# Mutations in a minibinder against a Bacillaceae protein kinase domain-containing protein

Target, a protein kinase domain-containing protein from Bacillaceae (possibly a single domain of it): MSDNHKKKKRLKKRRFLTKQERQLIERWVSQMGNYPLDTPYQKMKIAEQIMQLPYKMIGNGLNRMVFDLGNGYVLKVAVSGIGLTSNKKEYTLYHSCHKEIRPFLCPVLEMGEGWIVMKKVKRKAAININNLISLVMLSSTFYRNGILPVDLRLDNVALSTENKMIVIDYGLFIAL

Starting minibinder, 71 residues: MEALINLIREAAKDDPKLSERLEKTFERLPRKDDKDLVIGALMVVRNYFTKTDDPEIRLIAFEFLESFASQ

Folding the sequences together gives this model.
């Protein structure tokens, strides 16, 4: 009963990935450890070949690929153990943090094996003095609340329609 | 705080004029009242010194820190 209610709730509120898409991601994740000598770029290419997801990749780094789901959300898929940890960190931190800091974290809606779905916030913060001031105030707010905002940079934030600074990559943050 | 300062110092060591200005800036930081804000500023500035080779971006981050320390 509880599990059925939870499933209905998730289907009612979202349909982010098909069963087949989830299975393809899980297949990649199960094979990810088979490429210990490959560069991040090579692993990314292998992951794309295995998953063949119908979404445009809009970002990538050493540990994760980011796909645009085309509906106001992004999909982050891990390509390393650090990427798996980053996905879990973003999910757990968003859902467990103090109410004071939650408005500054980009919402993570769902997590599965090797992936998360996060809200897409697309307006970039230009590198200038005013935005650096805002970033430092944000960094201090995290630190004051027992969170070390590792790798916090303007590249890792976005601006809401109300010009509020929101962190869109907090996979390296450390809760104390 | 000292660990963050040392990381910034190491990243700037090949530029003697920048290093000299940074040391004057570092001397002012302990005098500021809000220590959490100082830590926040150092964390942000450190990222720009360690994550990019672009000298213009480094200069912006340094000028921010210099202005911050002087308030």
């Amino acid at each position: 009963m509880s599990d059925n209610h939870k499933k209905k709730k998730r289907l009612k509120k979202r349909r982010f990935l098909t069963k087949q898409e989830r299975q393809l991601i899980e297949r990649w994740v199960s094979q990810m450890g088979n490429y210990p000598l490959d560069t991040p770029y090579q692993k990314m290419k292998i992951a794309e070949q295995i998953m063949q997801l119908p979404y445009k990749m809009i970002g990538n780094g050493l540990n994760r690929m980011v796909f645009d789901l085309g509906n106001g959300y992004v999909l982050k898929v891990a390509v390393s153990g650090i990427g798996l940890t980053s996905n879990k960190k973003e999910y757990t931190l968003y859902h467990s943090c103090h109410k004071e800091i939650r408005p500054f974290l980009c919402p993570v809606l769902e997590m599965g094996e090797g992936w998360i779905v996060m809200k897409k916030v697309k307006r970039k913060a230009a590198i200038n003095i005013n935005n650096l001031i805002s970033l430092v105030m944000l960094s201090s707010t995290f630190y004051r609340n027992g969170i070390l905002p590792v790798d916090l940079r303007l590249d890792n934030v976005a601006l809401s329609t109300e010009n509020k600074m929101i962190v869109i990559d907090y996979g390296l943050f450390i809760a104390l | 705080m000292e660990a963050l300062i040392n990381l910034i110092r190491e990243a700037a060591k090949d530029d003697p004029k920048l290093s000299e200005r940074l040391e004057k800036t570092f001397e002012r930081l302990p005098r500021k009242d809000d220590k959490d804000l100082v830590i926040g500023a150092l964390m942000v500035v450190r990222n720009y010194f360690t994550k990019t080779d672009d000298p213009e971006i480094r200069l912006i981050a340094f000028e921010f820190l210099e202005s911050f320390a002087s308030q």

The site lay between target residues Ile127 and Asp155. It comprised a helical face carrying Leu132, Leu135, Val136, Ser139, Ser140, Tyr143 and Arg144, and neighbouring loops that included Asp151 and Arg153. The starting binder met this surface mainly through helix 3, supported by helix 4. All structures and binding outcomes described here were computed predictions, and none was measured experimentally.

## Step 1: K51D

Against the starting design, K51D was predicted to leave binding essentially unchanged. Binder Lys51, in helix 3, had formed a salt bridge with target Asp151 and rested against Arg153. Asp51 paired with Arg153 instead, but sat near the like-charged Asp151, so attraction and repulsion may have cancelled. The starting design remained the current lead.

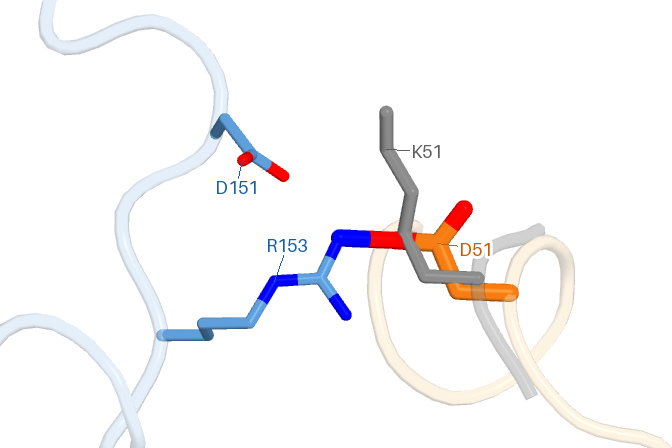
K51D, with the old side chain in gray, the new one in orange, and target Asp151 and Arg153 in blue. The close-ups each come from a single predicted structure, whose polar contacts are dashed; the text follows the consensus of the predictions, so the two can differ.

## Step 2: T52V

In our computational screen, T52V was predicted to strengthen binding. Thr52, in a binder loop, had made no stable target contact, whereas Val52 grazed target Arg153. The backbone of binder Gly40 also gained a hydrogen bond to target Ser139. Exchanging a hydroxyl for a methyl may have suited the aliphatic stem of the arginine. The mutation was carried forward.

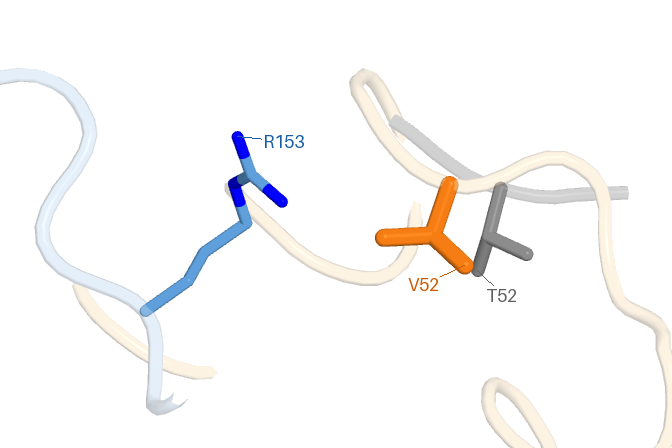
T52V beside target Arg153.

## Step 3: I39Y+A41R

After I39Y+A41R, the binder showed a large loss in predicted affinity relative to the current lead. In binder helix 3, Ile39 had lain against target Tyr143, and Ala41 against Val136. The variant could not be placed reliably. A long, charged arginine seemed a poor match for Val136, but neither mutation was tested alone. Both were discarded.

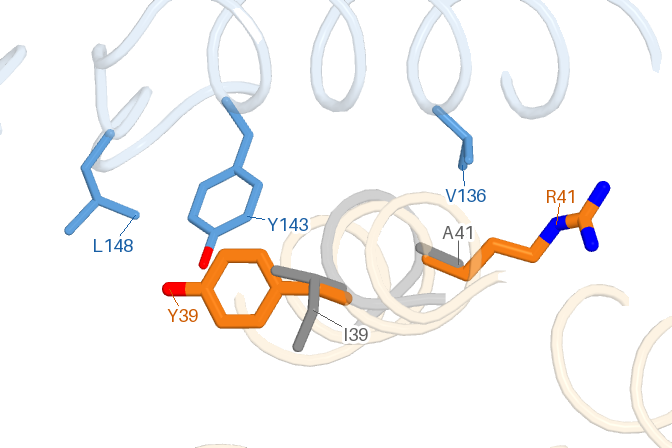
I39Y+A41R with target Val136, Tyr143 and Leu148.

## Step 4: M43Y

For M43Y, the computed comparison with the current lead was negative for binding. Met43, in binder helix 3, had nestled against target loop residues Leu148 and Pro149; with tyrosine, the binding geometry became uncertain. A rigid ring may have been unable to follow a surface that accommodated flexible methionine. Met43 was retained.

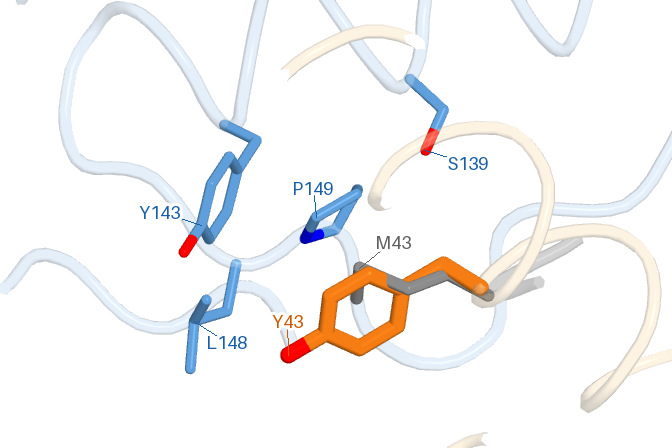
M43Y with target Ser139, Tyr143, Leu148 and Pro149.

## Step 5: L37H

With L37H, modelled binding weakened. Leu37, in binder helix 3, had only brushed target Val136, Met137 and Ser140, yet the histidine variant had no dependable placement. Even this light contact may have required a nonpolar side chain beside the valine and methionine. The current lead was kept.

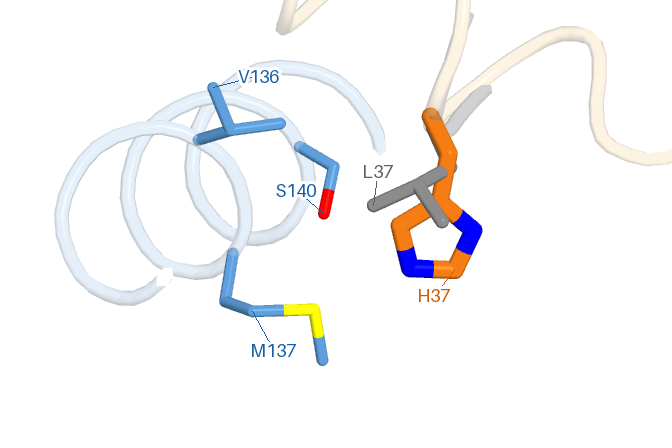
L37H near target Val136, Met137 and Ser140.

## Step 6: Y48I

Y48I was predicted to make a far poorer binder than the current lead. From binder helix 3, Tyr48 had pressed against target Leu132 and Arg153 and hydrogen-bonded to the Leu154 backbone. No trustworthy complex emerged with isoleucine, which presumably could replace neither the reach of the ring nor the hydroxyl at its tip. Tyr48 stayed.

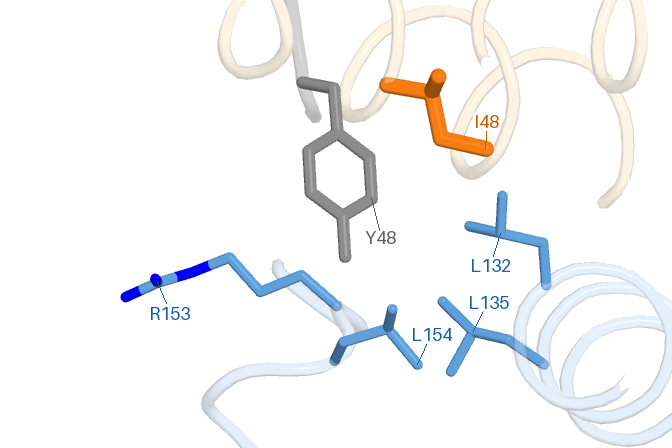
Y48I with target Leu132, Leu135, Arg153 and Leu154.

## Step 7: A61E

In our screen, A61E was predicted to weaken binding severely. Ala61, in binder helix 4, had made marginal contact with target Leu132, and the variant's position on the target was unresolved. Glutamate probably brought a charge into hydrophobic surroundings with nothing to compensate for lost hydration. The mutation was dropped.

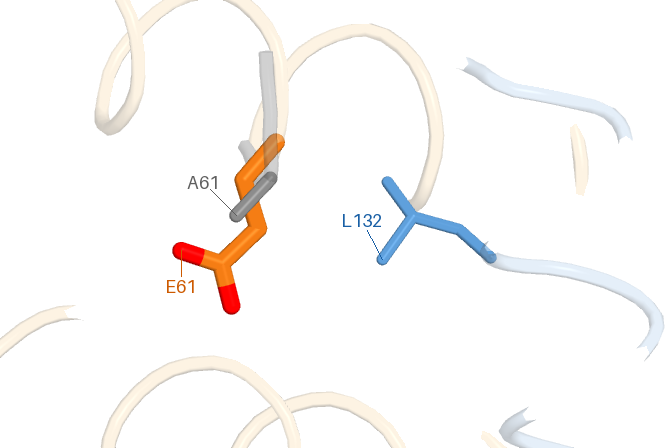
A61E near target Leu132, with the variant superimposed on the earlier design's pose.

## Step 8: V44L

After V44L, expected affinity fell far below that of the current lead. Val44, in binder helix 3, had sat against target Leu135 and Val136, whereas the leucine variant yielded no convincing arrangement. Because both side chains are hydrophobic, shape was the likelier cause: leucine branches farther from the backbone and may have crowded the target helix. The mutation was not adopted.

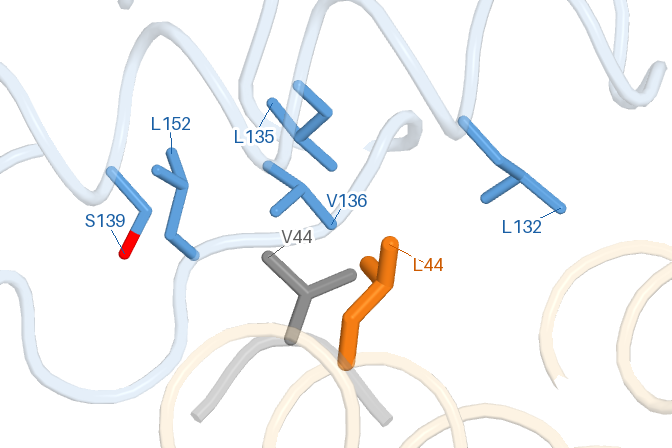
V44L with target Leu132, Leu135, Val136, Ser139 and Leu152.

## Step 9: V52Y

The computed outcome of V52Y against the current lead was roughly flat for binding. Where binder Val52 had only skimmed target Arg153, Tyr52 lay against it and hydrogen-bonded to both Arg153 and Asp155. These added contacts brought no evident benefit, perhaps because they merely replaced bonds to water. Val52 was retained.

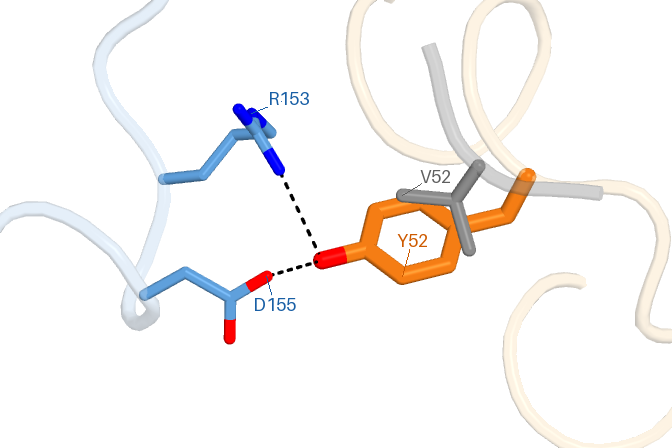
V52Y beside target Arg153 and Asp155.

## Step 10: V44I

With V44I, predicted binding improved. Binder Ile44 kept valine's contacts with target Leu135 and Val136. Elsewhere, binder Ile60 reached target Asn128, while binder Ile39 left Tyr143 and the Gly40 backbone lost its hydrogen bond to Ser139. Isoleucine matches leucine in size but shares valine's β-branch, so it may have added hydrophobic bulk while preserving the fit near the backbone. This variant became the current lead.

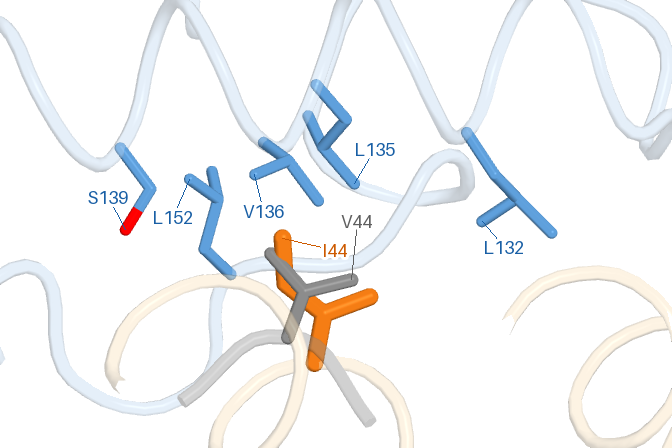
V44I with target Leu132, Leu135, Val136, Ser139 and Leu152.

## Step 11: G40S

Against the current lead, G40S was predicted to yield a better binder. Gly40, in binder helix 3, had scarcely reached target Val136 and Ser139. Ser40 fitted against target Ser139 and Ser140, hydrogen-bonding to the former and to the backbone of the latter. Binder Asp36 also gained packing against target Arg144. A small hydroxyl-bearing side chain appeared to complement this polar patch of the target helix. The mutation was carried forward.

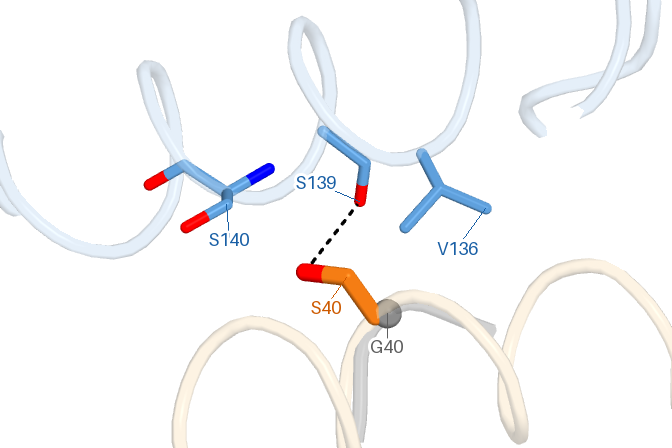
G40S facing target Val136, Ser139 and Ser140.

## Step 12: A12S+V52T

In the computational screen, A12S+V52T was predicted to weaken binding. Position 12, in binder helix 1, had no stable target contact with either residue. Restoring Thr52 removed valine's light touch on target Arg153, and binder Lys51 shifted its packing from target Asp151 to Arg153. The result agreed with step 2, although a contribution from A12S could not be excluded. Neither mutation was kept.

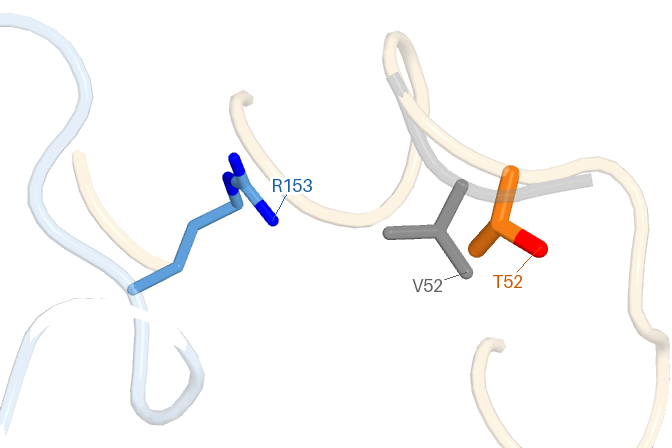
V52T beside target Arg153.

## Step 13: K17E+I57E

After K17E+I57E, the binder showed a gain in predicted affinity over the current lead. Position 17, in binder helix 2, made no persistent target contact before or after. In helix 4, Glu57 preserved isoleucine's contact with target Ile127 but approached the like-charged Asp155. Binder Tyr48 gained contact with Ile127, while Asp36 lost its packing against target Arg144. These mixed changes did not clearly explain the gain, and neither mutation could be credited alone. Both were carried forward.

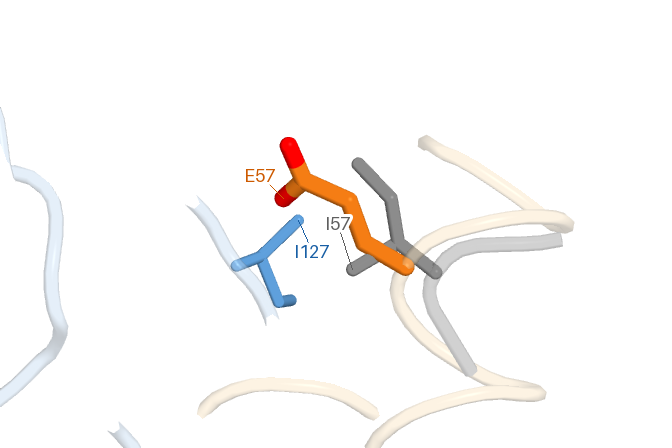
I57E next to target Ile127.

## Step 14: R58L+A61V

For R58L+A61V, the computed comparison with the current lead was about neutral for binding. Both positions lay in binder helix 4. Residue 58 did not engage the target in either form, while Val61 lightly touched target Ile127 as well as alanine's neighbour, Leu132. Taken with step 7, this suggested that position 61 tolerated a modest nonpolar group better than a charge, though the paired mutations might have offset each other. Neither was adopted.

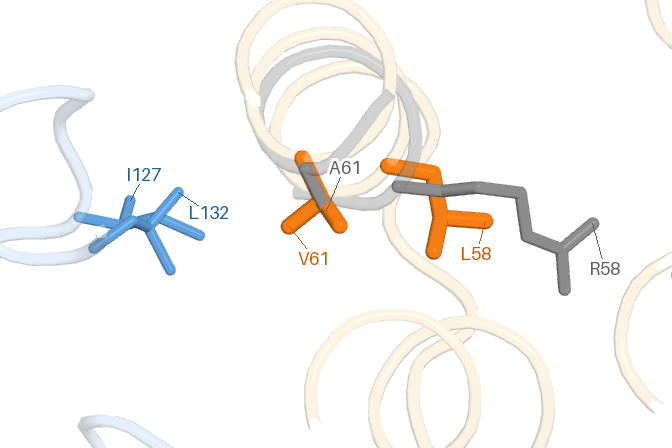
R58L+A61V with target Ile127 and Leu132.

## Step 15: L7E

With L7E, modelled binding held roughly steady. Neither Leu7 nor Glu7, in binder helix 1, had a lasting contact with the target. Elsewhere, binder Asp36 and Ile39 regained packing against target Arg144 and Tyr143, respectively, and binder Glu57 was no longer close to Asp155. These indirect shifts brought no apparent advantage, and the current lead stood.

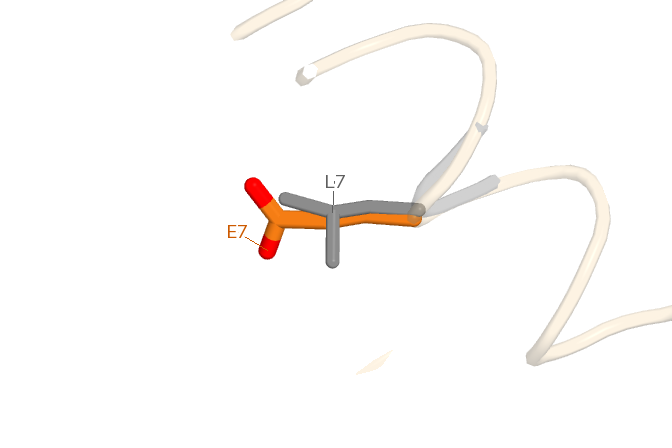
L7E, with no target residue near enough to be drawn.

## Step 16: E27P

Against the current lead, E27P was predicted to give a poorer binder. Position 27, in binder helix 2, lacked stable target contacts in both designs, but binder Ser40 lost its packing against target Ser140. Proline cannot donate a backbone hydrogen bond and may have distorted the helix, disturbing the interface indirectly. The mutation was discarded.

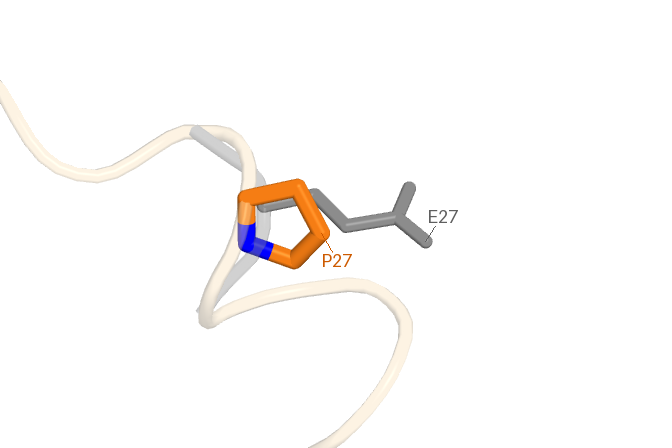
E27P, with no target residue close enough to appear.

## The final design

The best design overall carried K17E+G40S+V44I+T52V+I57E. It was predicted to bind far better than the starting design, and its interface was modelled with confidence.

Final sequence: MEALINLIREAAKDDPELSERLEKTFERLPRKDDKDLVISALMIVRNYFTKVDDPEERLIAFEFLESFASQ

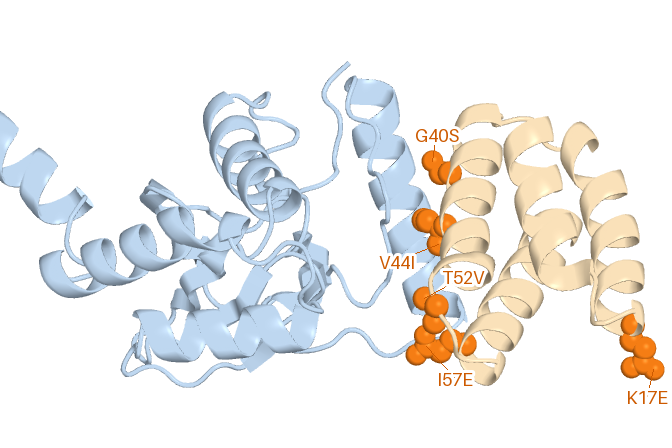
The whole final complex, with the target in pale blue, the binder in pale orange, and side chains differing from the start as orange spheres.

## What the predictions favored

The predictions favored a closely fitted helix 3 with a hydrophobic centre over target Leu135 and Val136. Binder position 44 preferred a β-branched side chain, with isoleucine ahead of valine and leucine far behind. Tyr48 combined ring packing with a hydrogen bond to the target backbone, and small, polar Ser40 matched target Ser139 and Ser140. Nonpolar Leu37 and flexible Met43 each outperformed the replacement tried. Binder Phe64 covered target Ile129, Leu132, Ile133 and Val136, while binder Asp36 paired with Arg144 and Asn47 bonded to the Leu152 backbone, although these positions were never varied.

At the interface edge, binder position 52 favored valine over threonine, with tyrosine about equal to valine, and position 51 accepted either lysine or aspartate. Glutamates at 17 and 57 were favored as a pair, for unclear reasons. Besides leucine at 44, the predictions argued most strongly against isoleucine at 48, glutamate at 61 beside target Leu132, and the bulky combination of Tyr39 and Arg41. They also disfavored histidine at 37, tyrosine at 43 and, despite its lack of target contact, proline at 27.